Engineer: The target is epoxyqueuosine reductase QueH from Saganbacteria.

Target sequence: MNGLLLNVCCAPCALPIIDHLLAVERLPIGSLALYFYGPNIFPEAEYLKRLEETRRIAVQYGLEFVEGGYDHNSWLTYLKERLDAPLESYGENSERCQLCFKFRLLTTAEYAAENNFQEFATTLSVSRFKDTTAINDFGEELARESKLKYRTFPLDADEAHKKGLELSRQYGVYRQKYCGCEFSLPPT

Starting minibinder sequence: QPFSIDDLSPDLQDFLAFQAKRNGLPAPSFRERAFAYIQEEANRRRGESSASVLRLLRELIRRNQ

Predicted structure:
């Protein structure tokens, strides 16, 4: 029995959630695993940087760490097959971004089901820049359909962001400058 | 009540089919093969945690490898 699988794609987003789970909810260390899965992150150098930072904070907290794999081409294929226009033509929080968070949550739930985790969650659910209602609604539906539980967090997004900045300074963590995908970068 | 895979959300159905295809289930029937297996096994295992469609997908992928 492996507990809660938390999907992470950057260390600063994970820190306030980890702090809440361990310090406020008093979740046992052995009941939380970090699942680093960010197929959207581009280029691979940015992926590796975020991966290394997340692994480092997992070590500092004594948490199990799972690398979900860098399947960027599969992520691109999933989106292209389900969208009518070129991916670069979509804006932030568009249908492209909805498919992005859905694919990441579906993959997280797949790993949880395969590896005897009872619950899954995502750091996206407390993001200031995402449609967190849509993310949480999807997570709850997916949990019902897959015989898992989806965990949400009673964290205000602005307060979580401020806590994340504080903890990032404390741990010397790289702070990303964009969502992660090549389509979230400003045009050149 | 018998489980019907057609009652799953479109997002989950699409993901199951996508994962079946990318993991080498034979074309052109990879969707039909995956859905038939998952539906039959979910009903056979009704009430068990092993009846999860995502777990059954991974079992099917392993058997095909």
């Amino acid at each position: 029995m492996n507990g809660l699988l938390l999907n992470v794609c950057c260390a600063p987003c994970a820190l306030p959630i980890i702090d809440h789970l361990l310090a406020v909810e008093r979740l046992p260390i052995g009941s939380l695993a970090l699942y680093f899965y960010g197929p959207n992150i581009f280029p691979e150098a940015e992926y590796l940087k975020r991966l290394e930072e997340t692994r480092r904070i997992a070590v500092q907290y004594g948490l199990e760490f799972v690398e979900g794999g860098y399947d960027h081409n599969s992520w691109l294929t999933y989106l292209k097959e389900r969208l009518d226009a070129p991916l670069e033509s979509y804006g932030e929080n568009s249908e492209r971004c909805q498919l992005c968070f859905k694919f990441r949550l579906l993959t997280t739930a797949e790993y949880a089901a395969e590896n005897n985790f009872q619950e899954f969650a995502t750091t996206l659910s407390v993001s200031r820049f995402k449609d967190t209602t849509a993310i949480n609604d999807f997570g709850e539906e997916l949990a019902r359909e897959s015989k898992l539980k989806y965990r949400t967090f009673p964290l205000d997004a602005d307060e979580a962001h401020k806590k994340g900045l504080e903890l990032s300074r404390q741990y010397g963590v790289y702070r990303q400058k964009y969502c992660g995908c090549e389509f979230s970068l400003p045009p050149t | 009540q018998p489980f019907s895979i057609d009652d799953l959300s479109p997002d989950l159905q699409d993901f199951l089919a996508f994962q079946a295809k990318r993991n080498g289930l034979p074309a052109p029937s990879f969707r039909e093969r995956a859905f038939a297996y998952i539906q039959e096994e979910a009903n056979r295992r009704r009430g068990e945690s092993s009846a999860s469609v995502l777990r059954l997908l991974r079992e099917l992928i392993r058997r095909n490898q």

Analyst: All the structures and binding outcomes here are computed predictions, not measurements.

Engineer: Does the first trial, binder mutation F30Q, favour or disfavour binding?

Analyst: It is predicted to favour binding. Position 30 is in the binder's helix 2, where neither the aromatic phenylalanine nor the polar glutamine keeps a steady contact with the target, so the contacts don't explain the gain. F30Q is carried forward into the reference, meaning the best design so far.

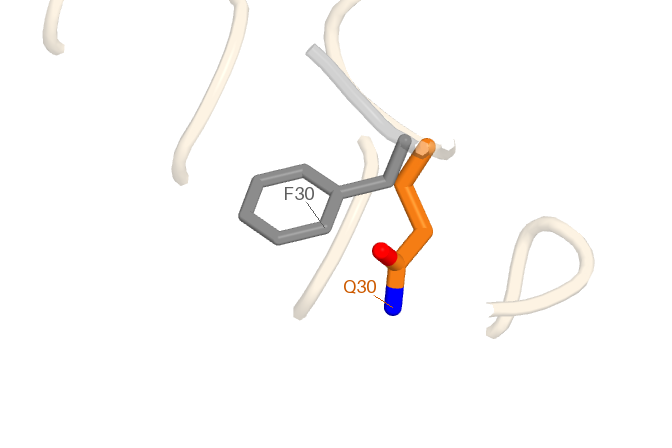
Binder mutation F30Q, with the old side chain in gray and the new one in orange; target residues, blue in close-ups, are too distant to be drawn here. Throughout, dashed lines are the polar contacts of just the one model drawn; the description keeps to bonds found in a majority of the models.

Engineer: Following F18A, how does the binder compare with the reference?

Analyst: It is predicted to bind far worse, so F18 stays. This helix 1 residue rests its ring against the target's S74, T77, Y78 and F103. Alanine leaves only a methyl group, and the variant cannot be placed confidently on the target. The ring probably supplies important packing against that partly aromatic patch.

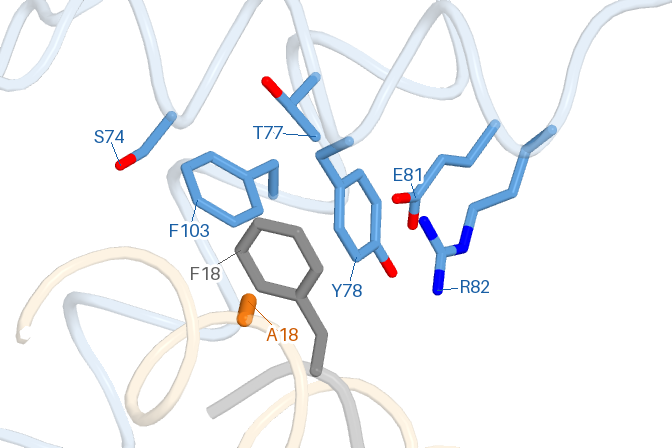
Binder mutation F18A, laid onto the reference pose beside target S74, T77, Y78 and F103.

Engineer: Would ordering D7V, L12G and S49A together give me a better binder?

Analyst: No, the prediction is a much worse one, and the reference stands. The binder's loop residues D7 and S49 only graze target E145 and K147, respectively, while L12 in helix 1 lies against E145. No reliable bound arrangement emerges for the variant. Glycine removes the leucine side chain and tends to loosen helices, which makes L12G a plausible cause, though this trial doesn't isolate it.

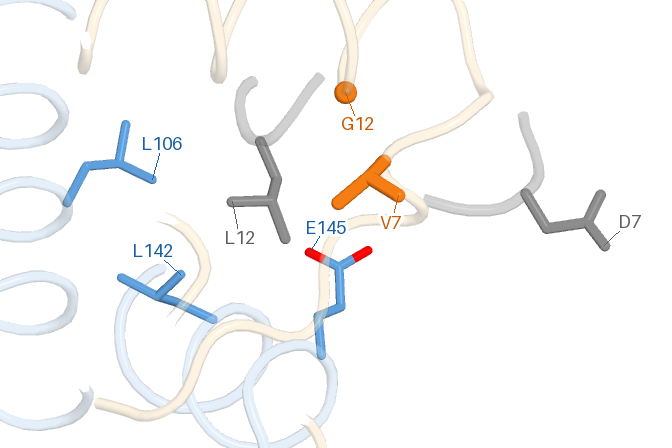
Binder mutations L12G and D7V, laid onto the reference pose near target L106, L142 and E145.

Engineer: Is the binder improved by E48D, V53L and R62M?

Analyst: It appears not; predicted binding worsens sharply, and none is kept. In the reference, binder loop residue E48 brushes target K147. In helix 3, V53 brushes target E145 and R62 forms a salt bridge with target E114. Uncharged methionine cannot make that bridge, but the variant's placement is too uncertain to show which mutation matters.

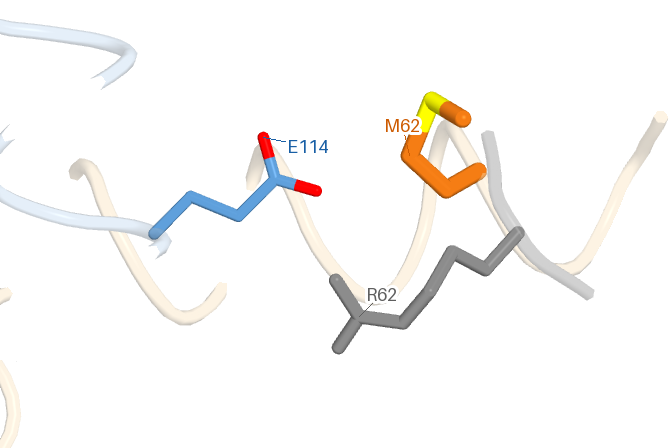
Binder mutation R62M with target E114.

Engineer: Does combining E32R, V53P and L54F favour or disfavour binding?

Analyst: It favours binding in the prediction, and all three join the reference. Binder L54 in helix 3 sits against target A109, E110 and S146. The larger phenylalanine keeps those neighbours and also reaches A113 and L142. Binder position 32, in helix 2, has no lasting contact either way, and P53 only skims target E145 and S146. Fuller hydrophobic packing at 54 is a reasonable explanation, although the gain belongs to the whole set.

Binder R58 also stops packing against target E110, and binder R62 loses its bridge to E114. That bridge therefore looks dispensable, which weakens it as an explanation for the previous trial.

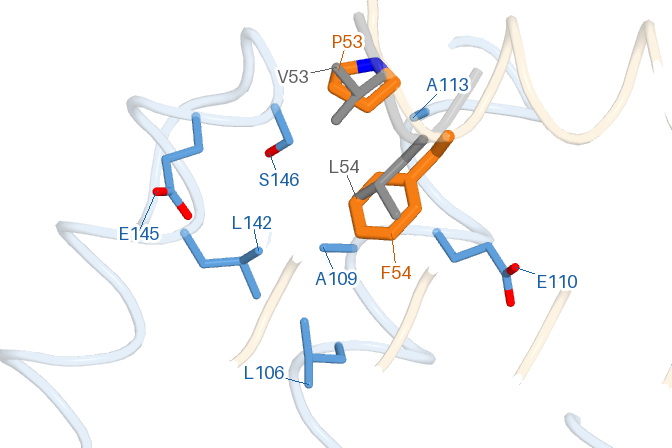
Binder mutations L54F and V53P among target A109, E110, A113, L142, E145 and S146.

Engineer: With D11A, F18A and A51M, how does the binder compare with the new reference?

Analyst: It is expected to bind much worse, and the set is dropped. Binder D11 in helix 1 lies against target K102 and F138 and pairs with the lysine's charge, while binder loop residue A51 hardly meets target K147. The alanines remove both D11's charge and F18's ring, and no convincing complex is predicted. Since F18A is already very damaging alone, this says little about the other two.

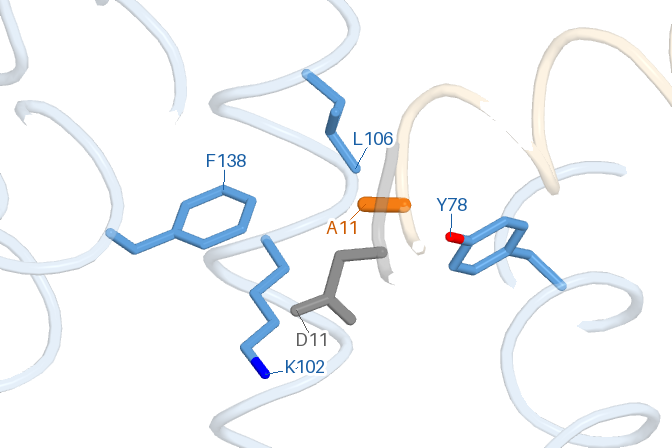
Binder mutation D11A, laid onto the reference pose beside target Y78, K102, L106 and F138.

Engineer: Would I get a better binder by ordering L12H, D14Y and F18Q?

Analyst: No, a far worse one is predicted, so the reference is unchanged. All three are in the binder's helix 1. L12 leans on target E145, D14 only grazes target Y78 and R82, and F18 covers the patch around target F103. Making positions 12 and 18 polar could weaken their packing, but there is no trustworthy pose from which to read the new contacts.

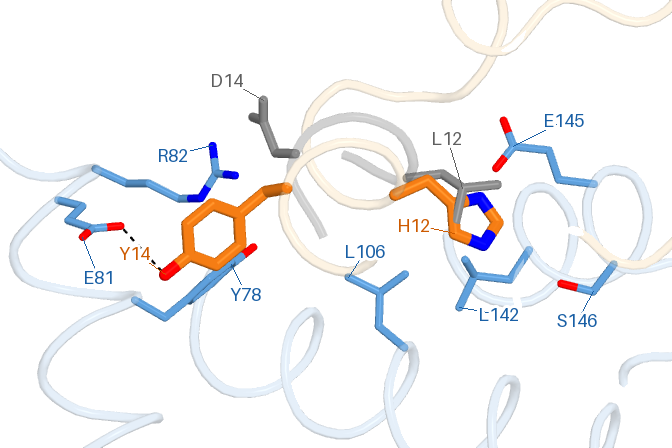
Binder mutations L12H and D14Y with target Y78, R82, L142 and E145.

Engineer: Is the binder improved by F54K alone?

Analyst: It appears not; computed binding falls steeply, and F54 stays. Its ring covers a surface that includes the target's nonpolar A109, A113 and L142. With lysine there, the binder has no dependable placement. A flexible chain with a charged tip is probably a poor substitute for a broad hydrophobic ring, and this single mutation shows that position 54 matters to the prediction in its own right.

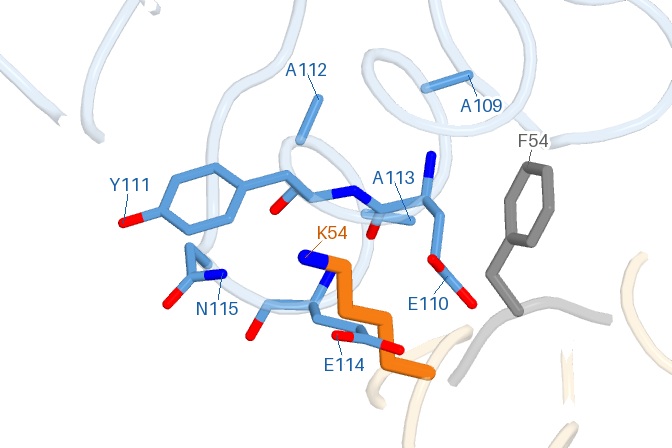
Binder mutation F54K, laid onto the reference pose near target A109, E110, A113 and E114.

Engineer: Does D14E favour or disfavour binding?

Analyst: It is predicted to do neither. Binder D14 in helix 1 scarcely reaches target Y78 and R82, whereas glutamate, one methylene longer, forms a salt bridge with R82. The attraction may be offset by the cost of shedding water and restraining the side chains. D14E is not carried forward.

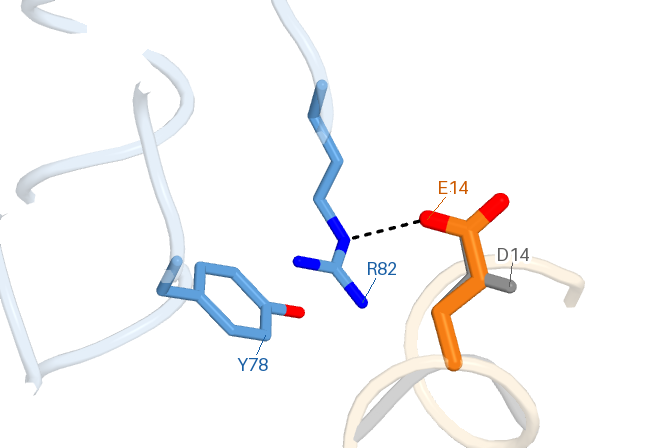
Binder mutation D14E with target Y78 and R82.

Engineer: Following E48D alone, how does the binder compare with the reference?

Analyst: Its modelled binding is comparable, so E48 stays. Either acidic side chain in this binder loop makes only glancing contact with target K147. This suggests that E48D is not the main cause of the earlier loss with V53L and R62M, although the reference has changed since then.

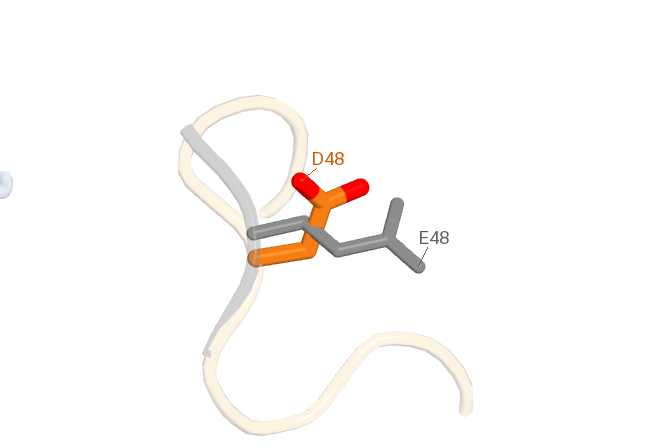
Binder mutation E48D, with no target residue near enough to be drawn.

Engineer: Would ordering D11E, S52H and F54N give me a better binder?

Analyst: No, the predicted binder is much worse, and none is adopted. Binder E11 retains the salt bridge to target K102 and the contact with F138. In the loop, binder H52 keeps the hydrogen bond to the backbone of target S146 and adds packing against S146 and K147. Binder D14 also gains a bridge to target R82. But the small, polar N54 touches only target E110. Losing the ring's hydrophobic coverage plausibly outweighs the added contacts.

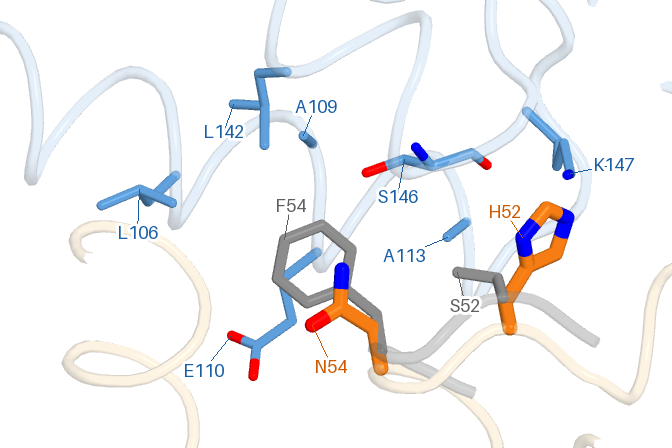
Binder mutations F54N and S52H among target A109, E110, A113, L142, S146 and K147.

Engineer: Is the binder improved by F18L, R55D and R58W?

Analyst: It appears not; predicted binding is far weaker, and the reference holds. Binder L18 keeps target Y78 and F103 and adds L106, but loses S74 and T77. In helix 3, position 55 leaves target A113 to lie against S146 and pair with K147. Position 58 gives up its salt bridges to target E110 and E114, with the tryptophan settling against A109, A113, S146 and L148.

The whole pose shifts too. Binder L8 and S9 lose target E145, binder S9 and L12 meet target E141, and binder D11 comes close to that same glutamate's negative charge. Lost anchors and charge repulsion may both contribute, and no single mutation can be blamed.

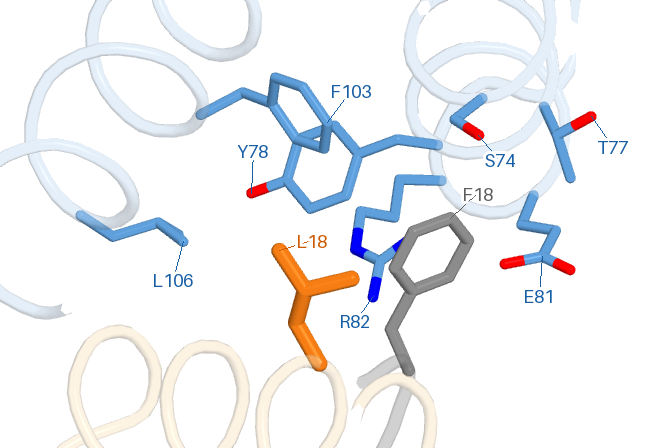
Binder mutation F18L with target S74, T77, Y78, F103 and L106.

Engineer: Do L12I, F18H and R58K together favour or disfavour binding?

Analyst: They are predicted to disfavour it and are not kept. Binder I12 adds target L142 to its contact with E145. Binder H18 hydrogen-bonds to target S74 and still lies against T77, Y78 and F103. Binder K58 keeps the bridge to target E114 but loses the one to E110, while binder D14 gains packing and a bridge with target R82. The loss is milder than in the other trials that replace F18, perhaps because histidine preserves a flat ring. Its greater polarity or the missing E110 bridge could explain the shortfall.

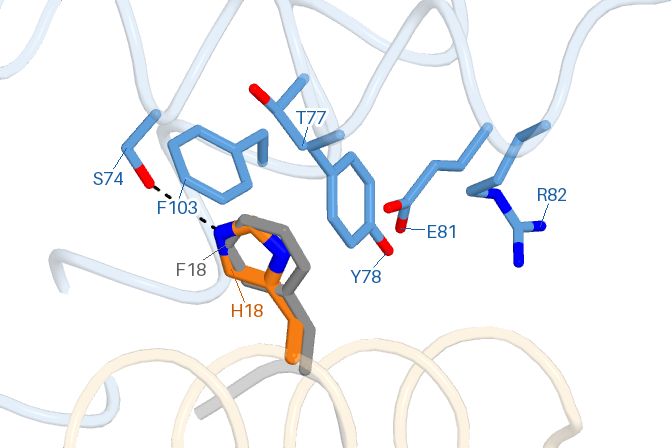
Binder mutation F18H with target S74, T77, Y78 and F103.

Engineer: After Q19T, F54V and R55Q, how does the binder compare with the reference?

Analyst: It binds far worse in the prediction, so the set is discarded. Binder Q19 in helix 1 touches and hydrogen-bonds to target E110, whereas the shorter threonine holds no steady contact. Binder V54 retains only target E110. Binder Q55 still meets target A113, adding a hydrogen bond to its backbone and contact with E114. Elsewhere, binder S50 gains a hydrogen bond to target K147, but binder F15 loses target T107 and binder R22 loses its bridge to target D71. Shortening side chains on both contacting helices probably loosens the fit.

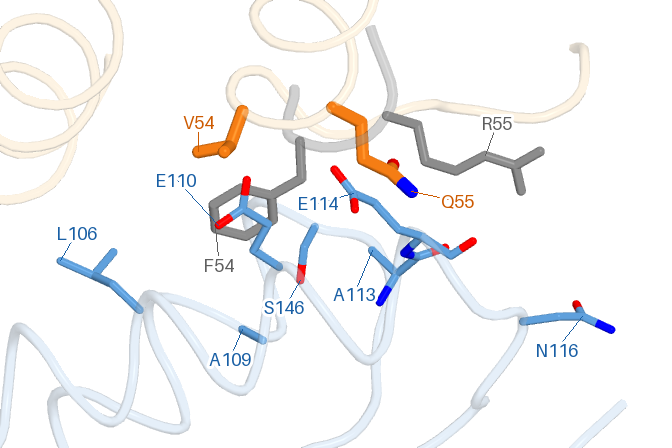
Binder mutations F54V and R55Q near target A109, E110, A113, E114 and S146.

Engineer: Would ordering S4R, F54V and R62E give me a better binder than I have now?

Analyst: No, a worse one is expected, and none is carried forward. Binder loop position 4 has no sustained contact before or after. V54 again reaches only target E110, and binder E62 puts a negative charge near target E114, where R62 has no steady contact. Binder S52 and R58 gain packing against target S146 and E110, respectively, while binder Q19 loses its packing against E110. Reduced coverage at 54 and repulsion at 62 are both plausible costs. The previous trial shares F54V and fares worse still, so the accompanying mutations seem to matter too.

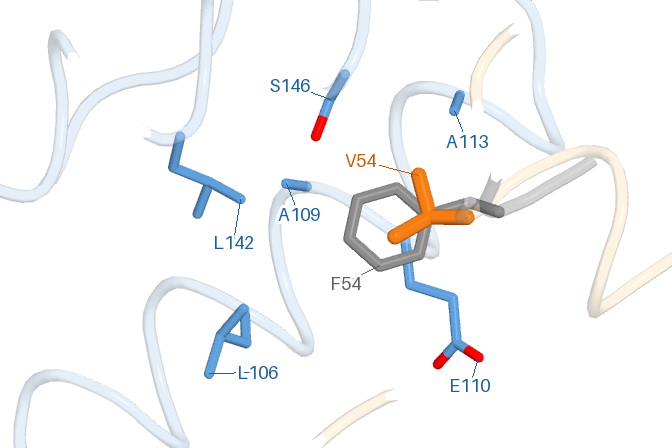
Binder mutation F54V with target A109, E110, A113, L142 and S146.

Engineer: Which design is best overall?

Analyst: The one carrying F30Q, E32R, V53P and L54F. It is predicted to bind better than the start, with a confidently modelled interface.

Final sequence: QPFSIDDLSPDLQDFLAFQAKRNGLPAPSQRRRAFAYIQEEANRRRGESSASPFRLLRELIRRNQ

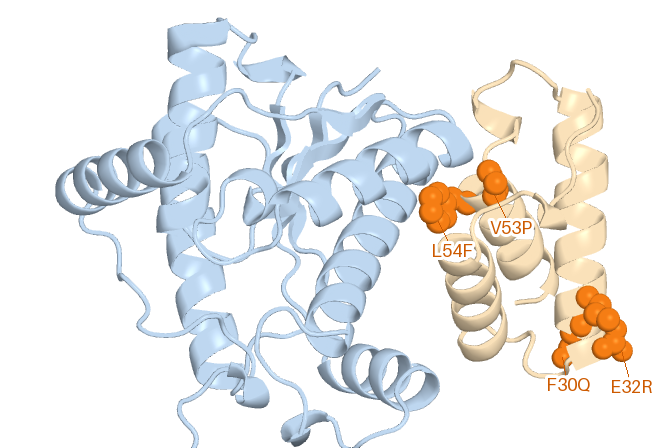
The whole final complex, with the target pale blue, the binder pale orange and the side chains from F30Q, E32R, V53P and L54F as orange spheres.

Engineer: What does this target want from a binder?

Analyst: The predictions favour broad hydrophobic rings at binder positions 18 and 54. F18 covers target S74, T77, Y78 and F103, and F54 covers target A109, E110, A113, L142 and S146. Between them, binder F15 rests on target F103, L106, T107 and E110, though no trial tests it.

Around those rings, the favoured design matches charges: binder D11 with target K102, binder K21 with target E81, binder R22 with target D71, and binder R58 with target E110 and E114. The binder's polar S9, Q19 and S52 hydrogen-bond to target E145, E110 and the S146 backbone, respectively, and its L8 and L12 lay aliphatic side chains against E145. These roles are less certain, because none of those residues is mutated alone.

The predictions argue against small, polar or charged replacements for the two anchoring rings and, more tentatively, against glycine at binder position 12 or acidic side chains close to target E141 and E114. They favour preserving the aromatic packing first, since an extra salt bridge at the edge need not improve computed binding.